User: I want to learn what makes a nanobody better against one target, a transposase from Bacilli. The target sequence, which may be one domain of the protein, is: MLNRNFEAKKPNQKWFTDISYLNYGKGQKAYISAIIDRYDLSIVAYKVSKRNDLKLVMDTLRLALQNNDVSNTVIHSDRGFQYTSKHYKKYLDTNNVKISMS
The starting nanobody, 116 residues long, is: EVQLQASGGGLVQAGGSLRLSCAASRSTGVFLTFGWYRQAPGKQRELVASIFIVGLTEYPDSVKGRFAISRDNAENTVYLQMNSLKPEDTAVYYCNTRRSGLREFWGQGTQVTVSS

The predicted pose of the binder on its target:
Amino acid sequence: MLNRNFEAKKPNQKWFTDISYLNYGKGQKAYISAIIDRYDLSIVAYKVSKRNDLKLVMDTLRLALQNNDVSNTVIHSDRGFQYTSKHYKKYLDTNNVKISMS
Amino acid sequence: EVQLQASGGGLVQAGGSLRLSCAASRSTGVFLTFGWYRQAPGKQRELVASIFIVGLTEYPDSVKGRFAISRDNAENTVYLQMNSLKPEDTAVYYCNTRRSGLREFWGQGTQVTVSS
Repeated sequence: MLNRNFEAKKPNQKWFTDISYLNYGKGQKAYISAIIDRYDLSIVAYKVSKRNDLKLVMDTLRLALQNNDVSNTVIHSDRGFQYTSKHYKKYLDTNNVKISMS
Repeated sequence: EVQLQASGGGLVQAGGSLRLSCAASRSTGVFLTFGWYRQAPGKQRELVASIFIVGLTEYPDSVKGRFAISRDNAENTVYLQMNSLKPEDTAVYYCNTRRSGLREFWGQGTQVTVSS
């Protein structure tokens, strides 16, 4: 069904999440966690941190869920260590958000 | 697997312009950041532009005001508009992106040569 093309037909159906970094100042990095709505490529939530850790991901996730109706949402990520953690899974399960990983 | 293809390099006279493009392979996700880097013979690779999905950009002083990075999120493509080119801009230009495991994915370079 949707798993072949990952299209979303309305807001909050399919979210993508990922982490990247930006260089700033001399030799400094800032890590960015973002959740993107596949429907219109809008940014659902993002957070920036000096540390690439689970807290960064969880803070981003909490912000996204508190501001949106996620009753029919699937969130997709790669298999990074943050997304395979038990805390990540438990939080999404408690909120009835389905998890997809590639 | 992410594959990046950079293009648009060439030979140009000083004061001229070039536009580089870099297309990322289809993916089930989106790319949060793209960067353009360059490396001249015998020098270390250096960042020349970066862009975040929210449109935030960063440039080193050496190219600020002359280079502009942009992106087309629907096509997973990043561009570098290079204006007022100088001979010291001569280098191989590379695009890159990063994923959550901080795995870096690099395109093949495209040569830019600026004649005096």
Where does it sit?

Reply: On a largely nonpolar face of the target's strands, including Phe16, Ile19, Leu22, Ile32, Ala34 and Ile36, with Ile43 and Tyr46 alongside. Polar groups edge this surface, among them two acidic residues, Asp18 and Asp78. The nanobody reaches it with its three CDR loops. Numbers simply count along each chain, not by an antibody scheme. Every structure and every binding outcome we discuss is computed; nothing here has been measured.

User: Start with Arg99Leu, in CDR3. If this variant were built, would it be expected to beat the parent sequence?

Reply: In the parent sequence, Arg99 forms a salt bridge with the target's Asp18. Probably not; the design is predicted to fall short, so Arg99 stays. Leu99 has no confidently modelled position. A likely reason is charge: leucine has none to pair with Asp18.

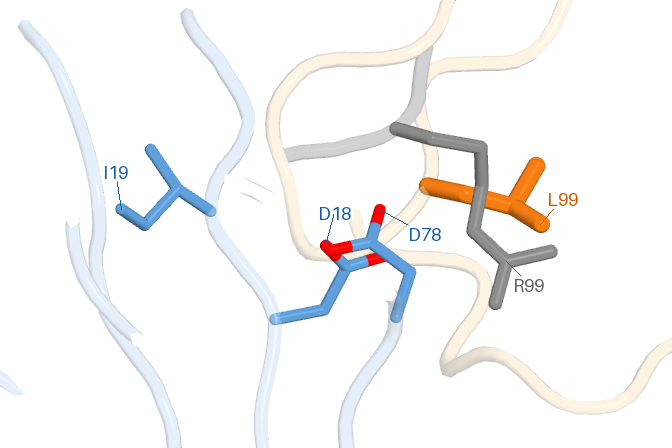
Arg99Leu, with the old side chain gray, the new one orange and target residues Asp18, Ile19 and Asp78 blue, laid onto the earlier design's pose. These views use one predicted model apiece and draw its polar contacts as dashes; the text counts only contacts that most of the models share.

User: Next, Val54Gly in CDR2. Is that predicted to be a favourable change for binding?

Reply: Val54 packs against the target's Ile43 and Tyr46. Yes, favourable, and by a large predicted margin, so Gly54 joins the parent sequence. Gly54 itself only grazes Ile43, but the binder's Phe52 now packs on both Ile43 and Tyr46, and Leu102 gains contact with Tyr21. Perhaps the smaller residue leaves room for Phe52.

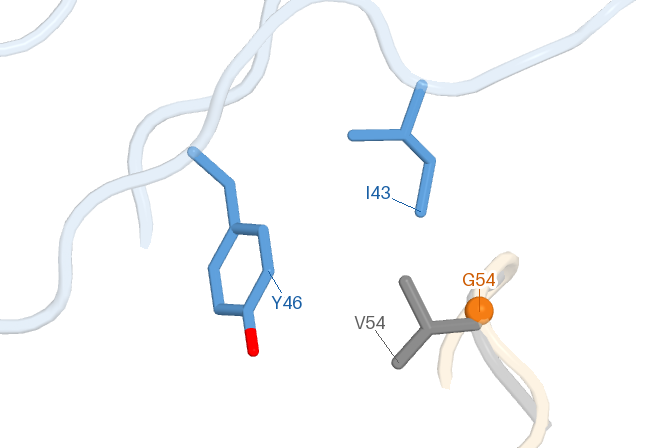
Val54Gly beside target residues Ile43 and Tyr46.

User: With Gly54 in place, rate Phe52Tyr, also in CDR2: positive, negative or null for predicted affinity?

Reply: Phe52 packs on the target's Leu22, Ile32, Ile43 and Tyr46. Negative, most likely, and strongly so in the prediction; Phe52 stays. The model can't place Tyr52 with confidence. The added hydroxyl is polar, which probably suits these mostly nonpolar neighbours poorly.

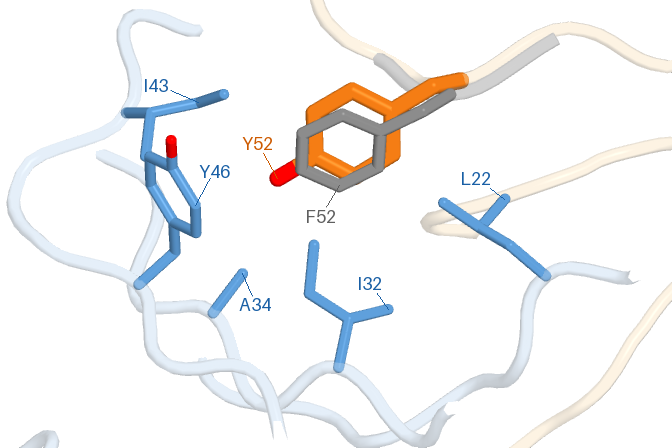
Phe52Tyr among target residues Leu22, Ile32, Ala34, Ile43 and Tyr46.

User: Then here's a claim about a nonpolar replacement: the Phe52Leu variant is a better predicted binder than the parent sequence. Agree or disagree?

Reply: The same four contacts of Phe52 are at stake. Disagree; it is predicted to bind far worse, and the parent sequence is unchanged. Leu52 keeps only Ile32. Leucine is nonpolar but smaller than phenylalanine and has no ring, so it likely covers too little of this surface.

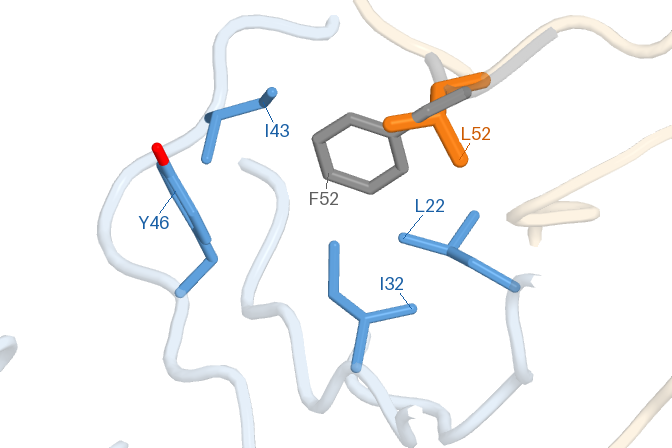
Phe52Leu with target residues Leu22, Ile32, Ile43 and Tyr46.

User: Now three CDR3 changes together: Arg98Lys, Ser100Ala and Leu102Phe. Does this design reduce predicted binding?

Reply: Arg98 hydrogen-bonds to the target's Tyr21 and packs on it. Ser100 reaches Asp78 through both side chain and backbone, and its backbone also bonds to Asp18. Leu102 packs on Ser20, Tyr21 and Tyr31. Yes, the prediction is a large reduction, and none of the three is kept. Lys98 still packs on Tyr21, and its backbone bonds to Ser20. Ala100 keeps the Asp18 bond and pairs with Ile19's backbone, but loses Asp78. Phe102 packs on Tyr31 and Asn52. Alanine's inability to hydrogen-bond through its side chain may contribute, but the three effects can't be separated.

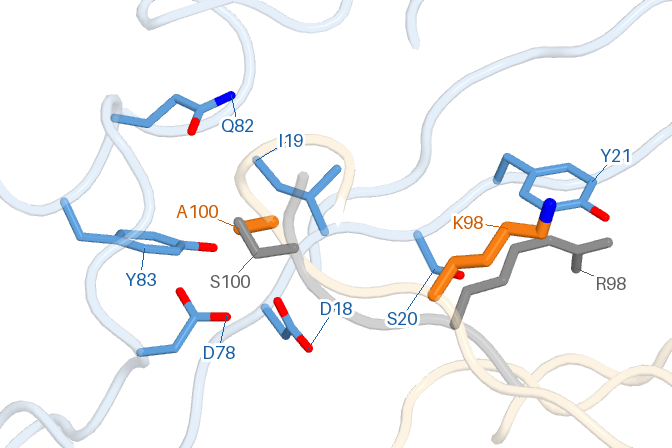
Arg98Lys and Ser100Ala near target residues Asp18, Ile19, Ser20, Tyr21, Asp78, Gln82 and Tyr83.

User: Back to CDR2 with Phe52Ile. Would that variant be expected to beat the parent sequence?

Reply: Phe52 still spans Leu22, Ile32, Ile43 and Tyr46 there. Probably not; it is predicted to fall far short, and Phe52 remains. Ile52 holds Leu22 and Ile32 but loses Ile43 and Tyr46. Elsewhere, the binder's Thr33 gains Leu22 while Leu102 loses Tyr31. As with leucine, the side chain is probably too small to cover the whole patch.

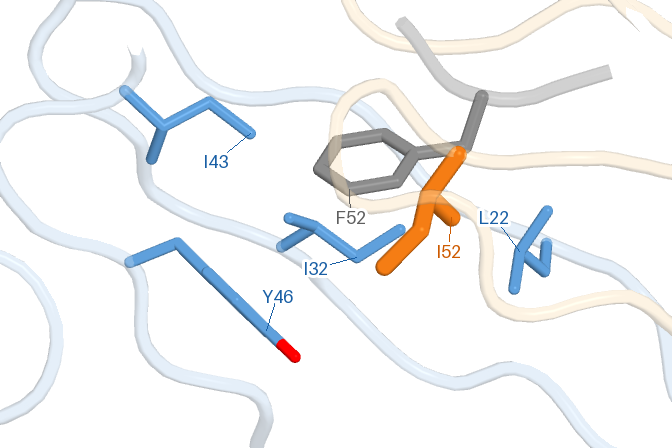
Phe52Ile against target residues Leu22, Ile32, Ile43 and Tyr46.

User: Moving to CDR1, is Leu32Ser predicted to be favourable for binding this target?

Reply: Leu32 packs on the target's Asp18, Ile19, Ser20, Ala34 and Ile36. No, unfavourable, with a large predicted loss; Leu32 stays. Ser32 has no reliable placement in the model. Serine is small and polar, so it probably can't replace leucine's nonpolar contact.

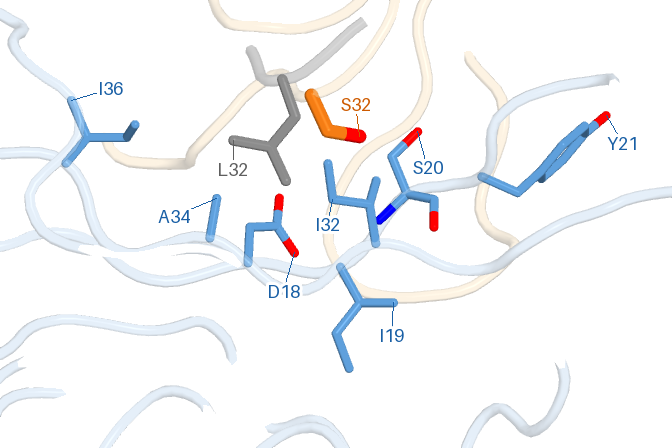
Leu32Ser, laid onto the earlier design's pose, with target residues Asp18, Ile19, Ser20, Tyr21, Ile32, Ala34 and Ile36.

User: Its neighbour next: Thr33Pro. Positive, negative or null for predicted affinity?

Reply: Thr33 hydrogen-bonds to the target's Ser20 and packs on it. Negative, most likely, and by a wide predicted margin, so threonine is retained. Pro33 isn't confidently positioned. Proline's side chain has no hydroxyl with which to replace that hydrogen bond, a plausible cause of the loss.

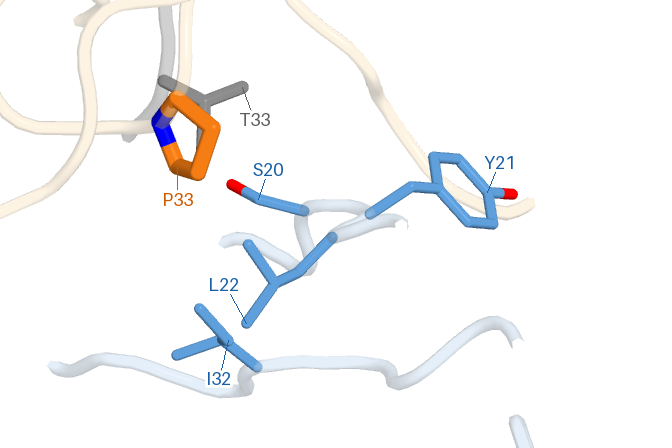
Thr33Pro near target residues Ser20, Tyr21, Leu22 and Ile32.

User: Asparagine can hydrogen-bond. So, the claim: the Thr33Asn variant is a better predicted binder than the parent sequence. Agree?

Reply: The contact in question is again Thr33's bond to, and packing on, Ser20. Disagree; the design is predicted to bind much worse, and Thr33 stays. Asn33 makes only slight contact with Ser20 and Leu22, and the binder's Phe52 loses Ile43 and Tyr46. Polarity alone evidently isn't enough in the model; asparagine's larger size may be what fits badly.

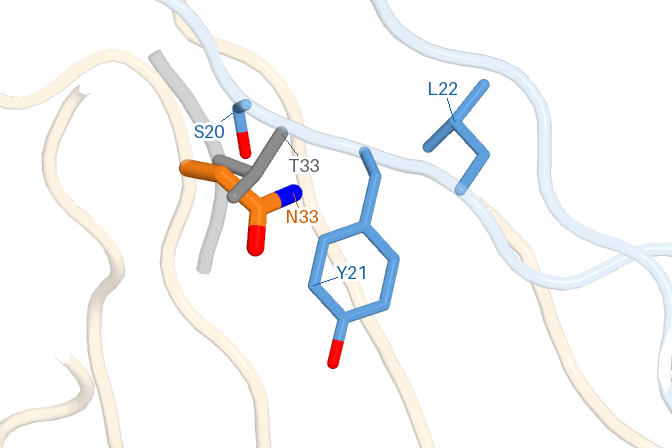
Thr33Asn with target residues Ser20, Tyr21 and Leu22.

User: What about Ser100Asn in CDR3? Does it reduce predicted binding?

Reply: Ser100 bonds to Asp78 through side chain and backbone, and to Asp18 through its backbone. No, binding is predicted to increase, by a clear margin, so Asn100 joins Gly54 in the parent sequence. Asn100 keeps the backbone bond to Asp18 but not the Asp78 contacts. Around it, Thr33 gains Leu22, Gly101's backbone bonds to Asp18, and Leu102 gains Ile19. Those additions may help, though the contacts don't clearly explain the gain.

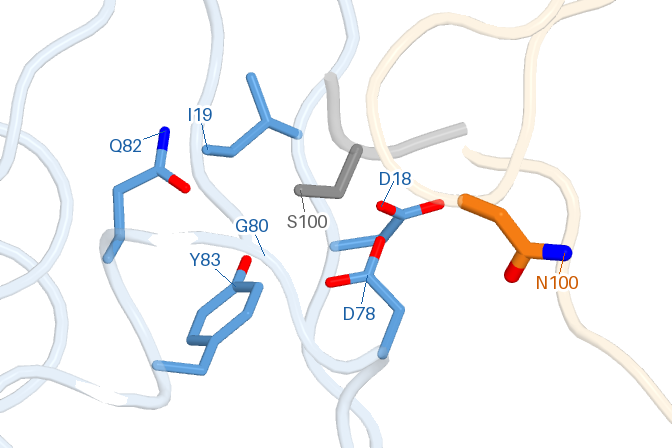
Ser100Asn near target residues Asp18, Ile19, Asp78, Gly80, Gln82 and Tyr83.

User: Now a set: Gly54Val, Arg98Gln and Asn100Ser, the first and last restoring starting residues. Would this variant be expected to beat the parent sequence?

Reply: Gly54 barely meets Ile43. Arg98 hydrogen-bonds to Ser20 and to Tyr21's backbone, and packs on Tyr21. Asn100's backbone bonds to Asp18. Probably not; it is predicted to fall far short, and all three changes are dropped. Val54 packs on Ile43, Gln98 retains Arg98's contacts, and Ser100 keeps Asp18 and touches Asp78. However, Val30 loses Ile36, Ile53 loses Ile43, and Gly101 loses Asp18. Valine's extra bulk may disturb its surroundings, but the trio doesn't assign blame.

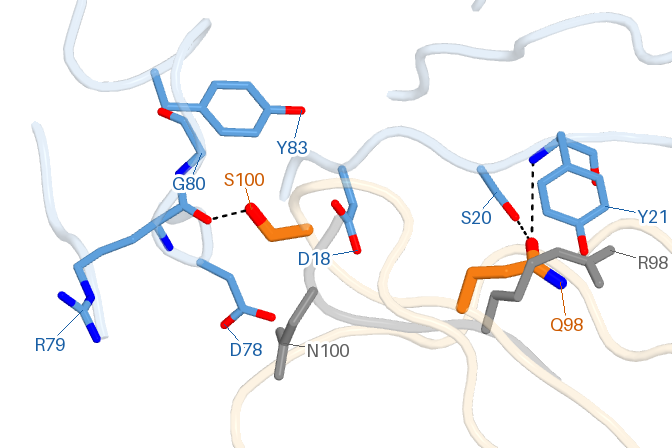
Arg98Gln and Asn100Ser by target residues Asp18, Ser20, Tyr21, Asp78, Arg79, Gly80 and Tyr83.

User: Is Glu58Ile, in CDR2, predicted to be favourable?

Reply: Glu58 has only slight contact with the target's Asn23 and Tyr24. Neutral: the prediction is about even, so Glu58 stays for now. Ile58 packs on Leu22 and Tyr24. Arg98 gains bonds to Ser20 and Asn23, and Asn100 pairs with Ile19's backbone, but Gly101 loses Asp18 and Leu102 loses Ile19 and Ser20. The gains and losses may roughly cancel.

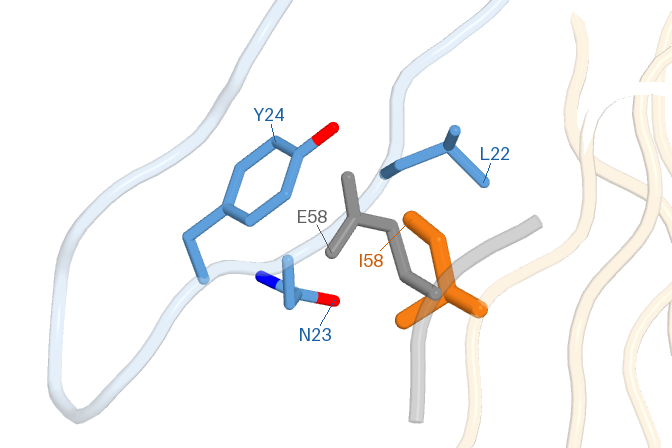
Glu58Ile beside target residues Leu22, Asn23 and Tyr24.

User: Rate Val30Leu, Leu32His and Arg99Asn together: positive, negative or null for predicted affinity?

Reply: Val30 packs on Phe16 and Ile36, Leu32 covers its five-residue patch from Asp18 to Ile36, and Arg99 lightly touches Asp18. Negative, most likely, with a large predicted drop; nothing is carried over. None of the new side chains is confidently placed. Histidine is more polar than leucine and probably suits that patch less well, but the individual shares are unknown.

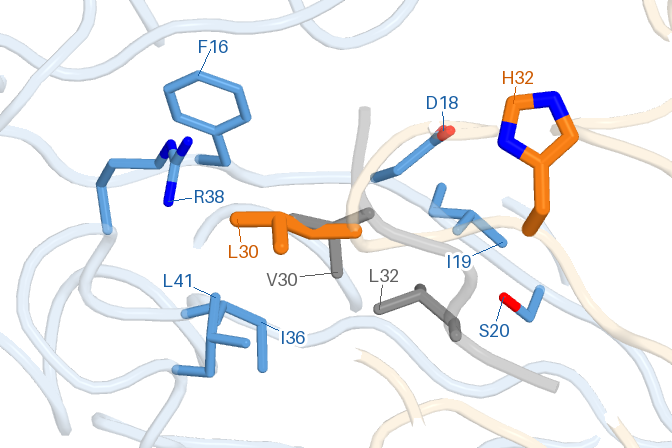
Val30Leu and Leu32His near target residues Phe16, Asp18, Ile19, Ser20, Ile36, Arg38 and Leu41.

User: Another combination: Thr28Glu, Glu58Ile and Arg98Ile. Claim: it is a better predicted binder than the parent sequence. Agree or disagree?

Reply: Thr28's backbone bonds to the target's Arg38, Glu58 has its slight contacts with Asn23 and Tyr24, and Arg98 bonds to Ser20 and Tyr21. Agree; it is predicted to bind better, clearly though not hugely, and all three changes are kept. Glu28 hydrogen-bonds to Ser102, Ile58 packs on Leu22, and Ile98 packs on Ser20 and Tyr21. Asn100 now bonds to Ile19, Asn52 and Asp78, while Gly101 loses Asp18 and Leu102 loses Ile19 and Ser20. More nonpolar contact may help, but Glu58Ile alone is neutral, and the other two aren't tested separately.

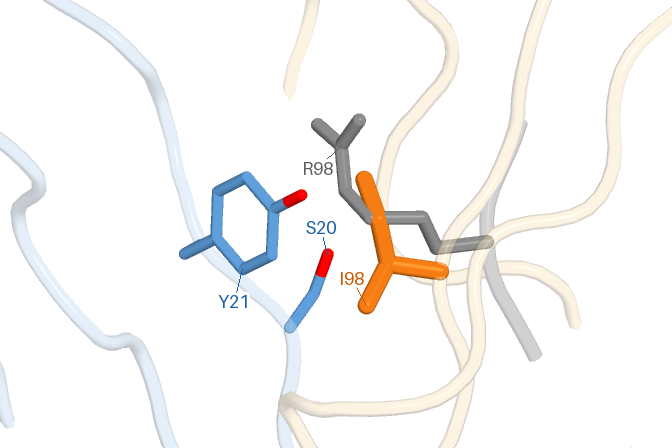
Arg98Ile with target residues Ser20 and Tyr21.

User: On that updated parent sequence, does Leu32Phe reduce predicted binding?

Reply: Leu32 still packs on Asp18, Ile19, Ser20, Ala34 and Ile36. Yes, by a large predicted amount, so leucine stays. Phe32 touches Thr17, Asp18, Ala34 and Ile36, giving up Ile19 and Ser20. Arg99 loses its salt bridge with Asp18, and Asn100 loses Ile19 and Asn52, although Ile98 and Leu102 pick up contacts. The larger ring probably fits poorly here.

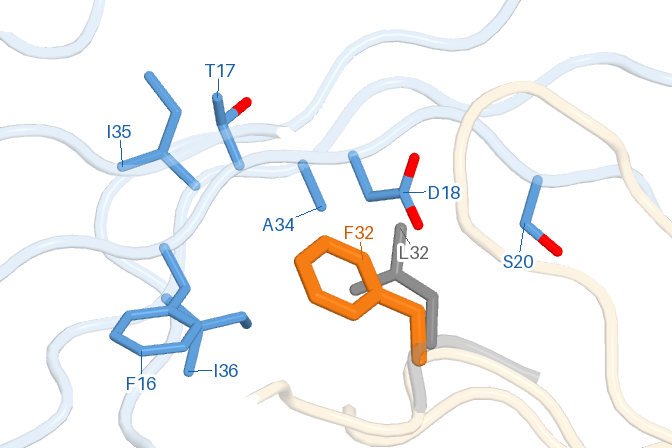
Leu32Phe among target residues Phe16, Thr17, Asp18, Ser20, Ala34, Ile35 and Ile36.

User: Suppose Leu32Phe comes with Phe52Met and Ile58Asp. Would that variant be expected to beat the parent sequence?

Reply: Besides Leu32's patch, this alters Phe52, which packs on Ile32, Ala34, Ile43 and Tyr46, and Ile58, which packs on Leu22. Probably not; a large shortfall is predicted, and the parent sequence stands. No replacement is confidently placed. Leu32Phe is already predicted to be harmful alone; a charged aspartate near Leu22 may add to that, but the split is unknown.

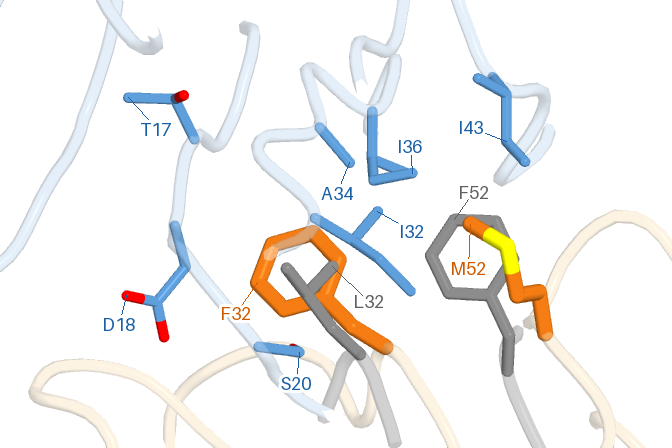
Leu32Phe and Phe52Met near target residues Thr17, Asp18, Ser20, Ile32, Ala34, Ile36 and Ile43.

User: Is Gly101Asp, in CDR3, predicted to be favourable?

Reply: Gly101 pairs backbone to backbone with the target's Ile19. No, unfavourable, and strongly so in the prediction; glycine remains. Asp101 can't be placed confidently. It brings negative charge to a region that already holds the target's Asp18 and Asp78, so repulsion is a reasonable suspicion.

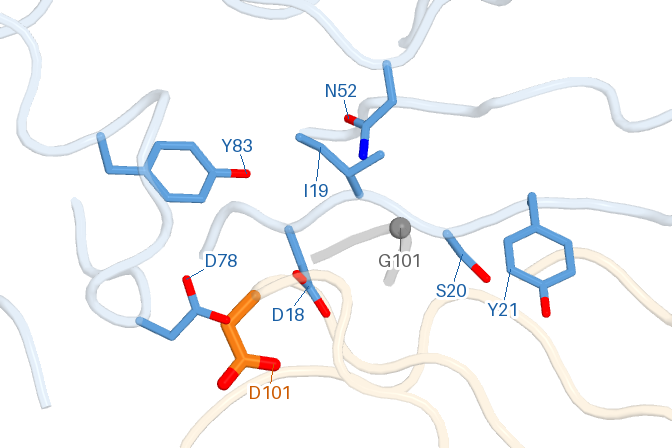
Gly101Asp, laid onto the earlier design's pose, with target residues Asp18, Ile19, Ser20, Tyr21, Asn52, Asp78 and Tyr83.

User: And Gly101Asp joined by Ile58Asn and Arg103Ile: positive, negative or null for predicted affinity?

Reply: Ile58 packs on Leu22, Gly101 pairs with Ile19, and Arg103 forms a salt bridge with Asp78. Negative, most likely, by a large predicted margin; none is adopted. All three new side chains lack a confident position. Gly101Asp is already predicted to be damaging alone, and isoleucine can't replace Arg103's charge, but this design doesn't isolate that loss.

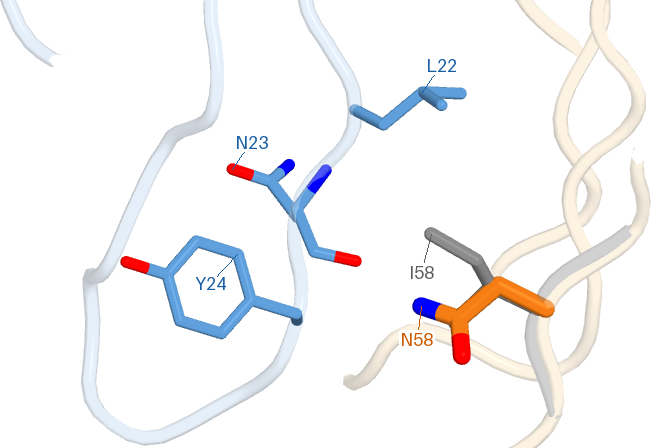
Ile58Asn, laid onto the earlier design's pose, beside target residues Leu22, Asn23 and Tyr24.

User: So which sequence comes out best?

Reply: The parent sequence as it now stands, with Thr28Glu, Val54Gly, Glu58Ile, Arg98Ile and Ser100Asn. It is predicted to bind far better than the starting nanobody: EVQLQASGGGLVQAGGSLRLSCAASRSEGVFLTFGWYRQAPGKQRELVASIFIGGLTIYPDSVKGRFAISRDNAENTVYLQMNSLKPEDTAVYYCNTIRNGLREFWGQGTQVTVSS

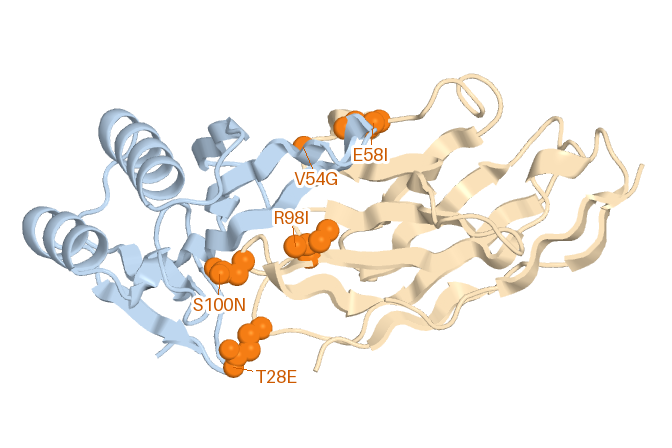
The whole modelled complex, with the target pale blue, the nanobody pale orange and the side chains that differ from the start shown as orange spheres.

User: What does this target want from a binder?

Reply: The predictions favor a nonpolar core that fits closely. Position 52 wants phenylalanine: tyrosine, leucine and isoleucine each cost a lot alone. Position 32 wants leucine, since serine and phenylalanine both do badly. Position 33 wants threonine's small, hydrogen-bonding side chain, not proline or asparagine. Glycine is strongly favored over valine at 54.

Around that core, the target's acids call for positive charge. Arg99 faces Asp18, and replacing it with leucine is predicted to hurt. Arg103 faces Asp78, though its loss is seen only in a combination. Gly101 should stay glycine; aspartate there is predicted to be costly. Asparagine is favored over serine at 100, where the final model shows it bonding to Asp18, Ile19, Asn52, Asp78 and Gln82.

Position 58 looks more tolerant, as glutamate and isoleucine come out even; asparagine and aspartate there appear only in failing combinations. Glu28 and Ile98 belong to a favorable set, but their separate worth is unknown. What to avoid, then, is polar or undersized side chains in the nonpolar core, oversized ones at 32, and added negative charge near Asp18 and Asp78.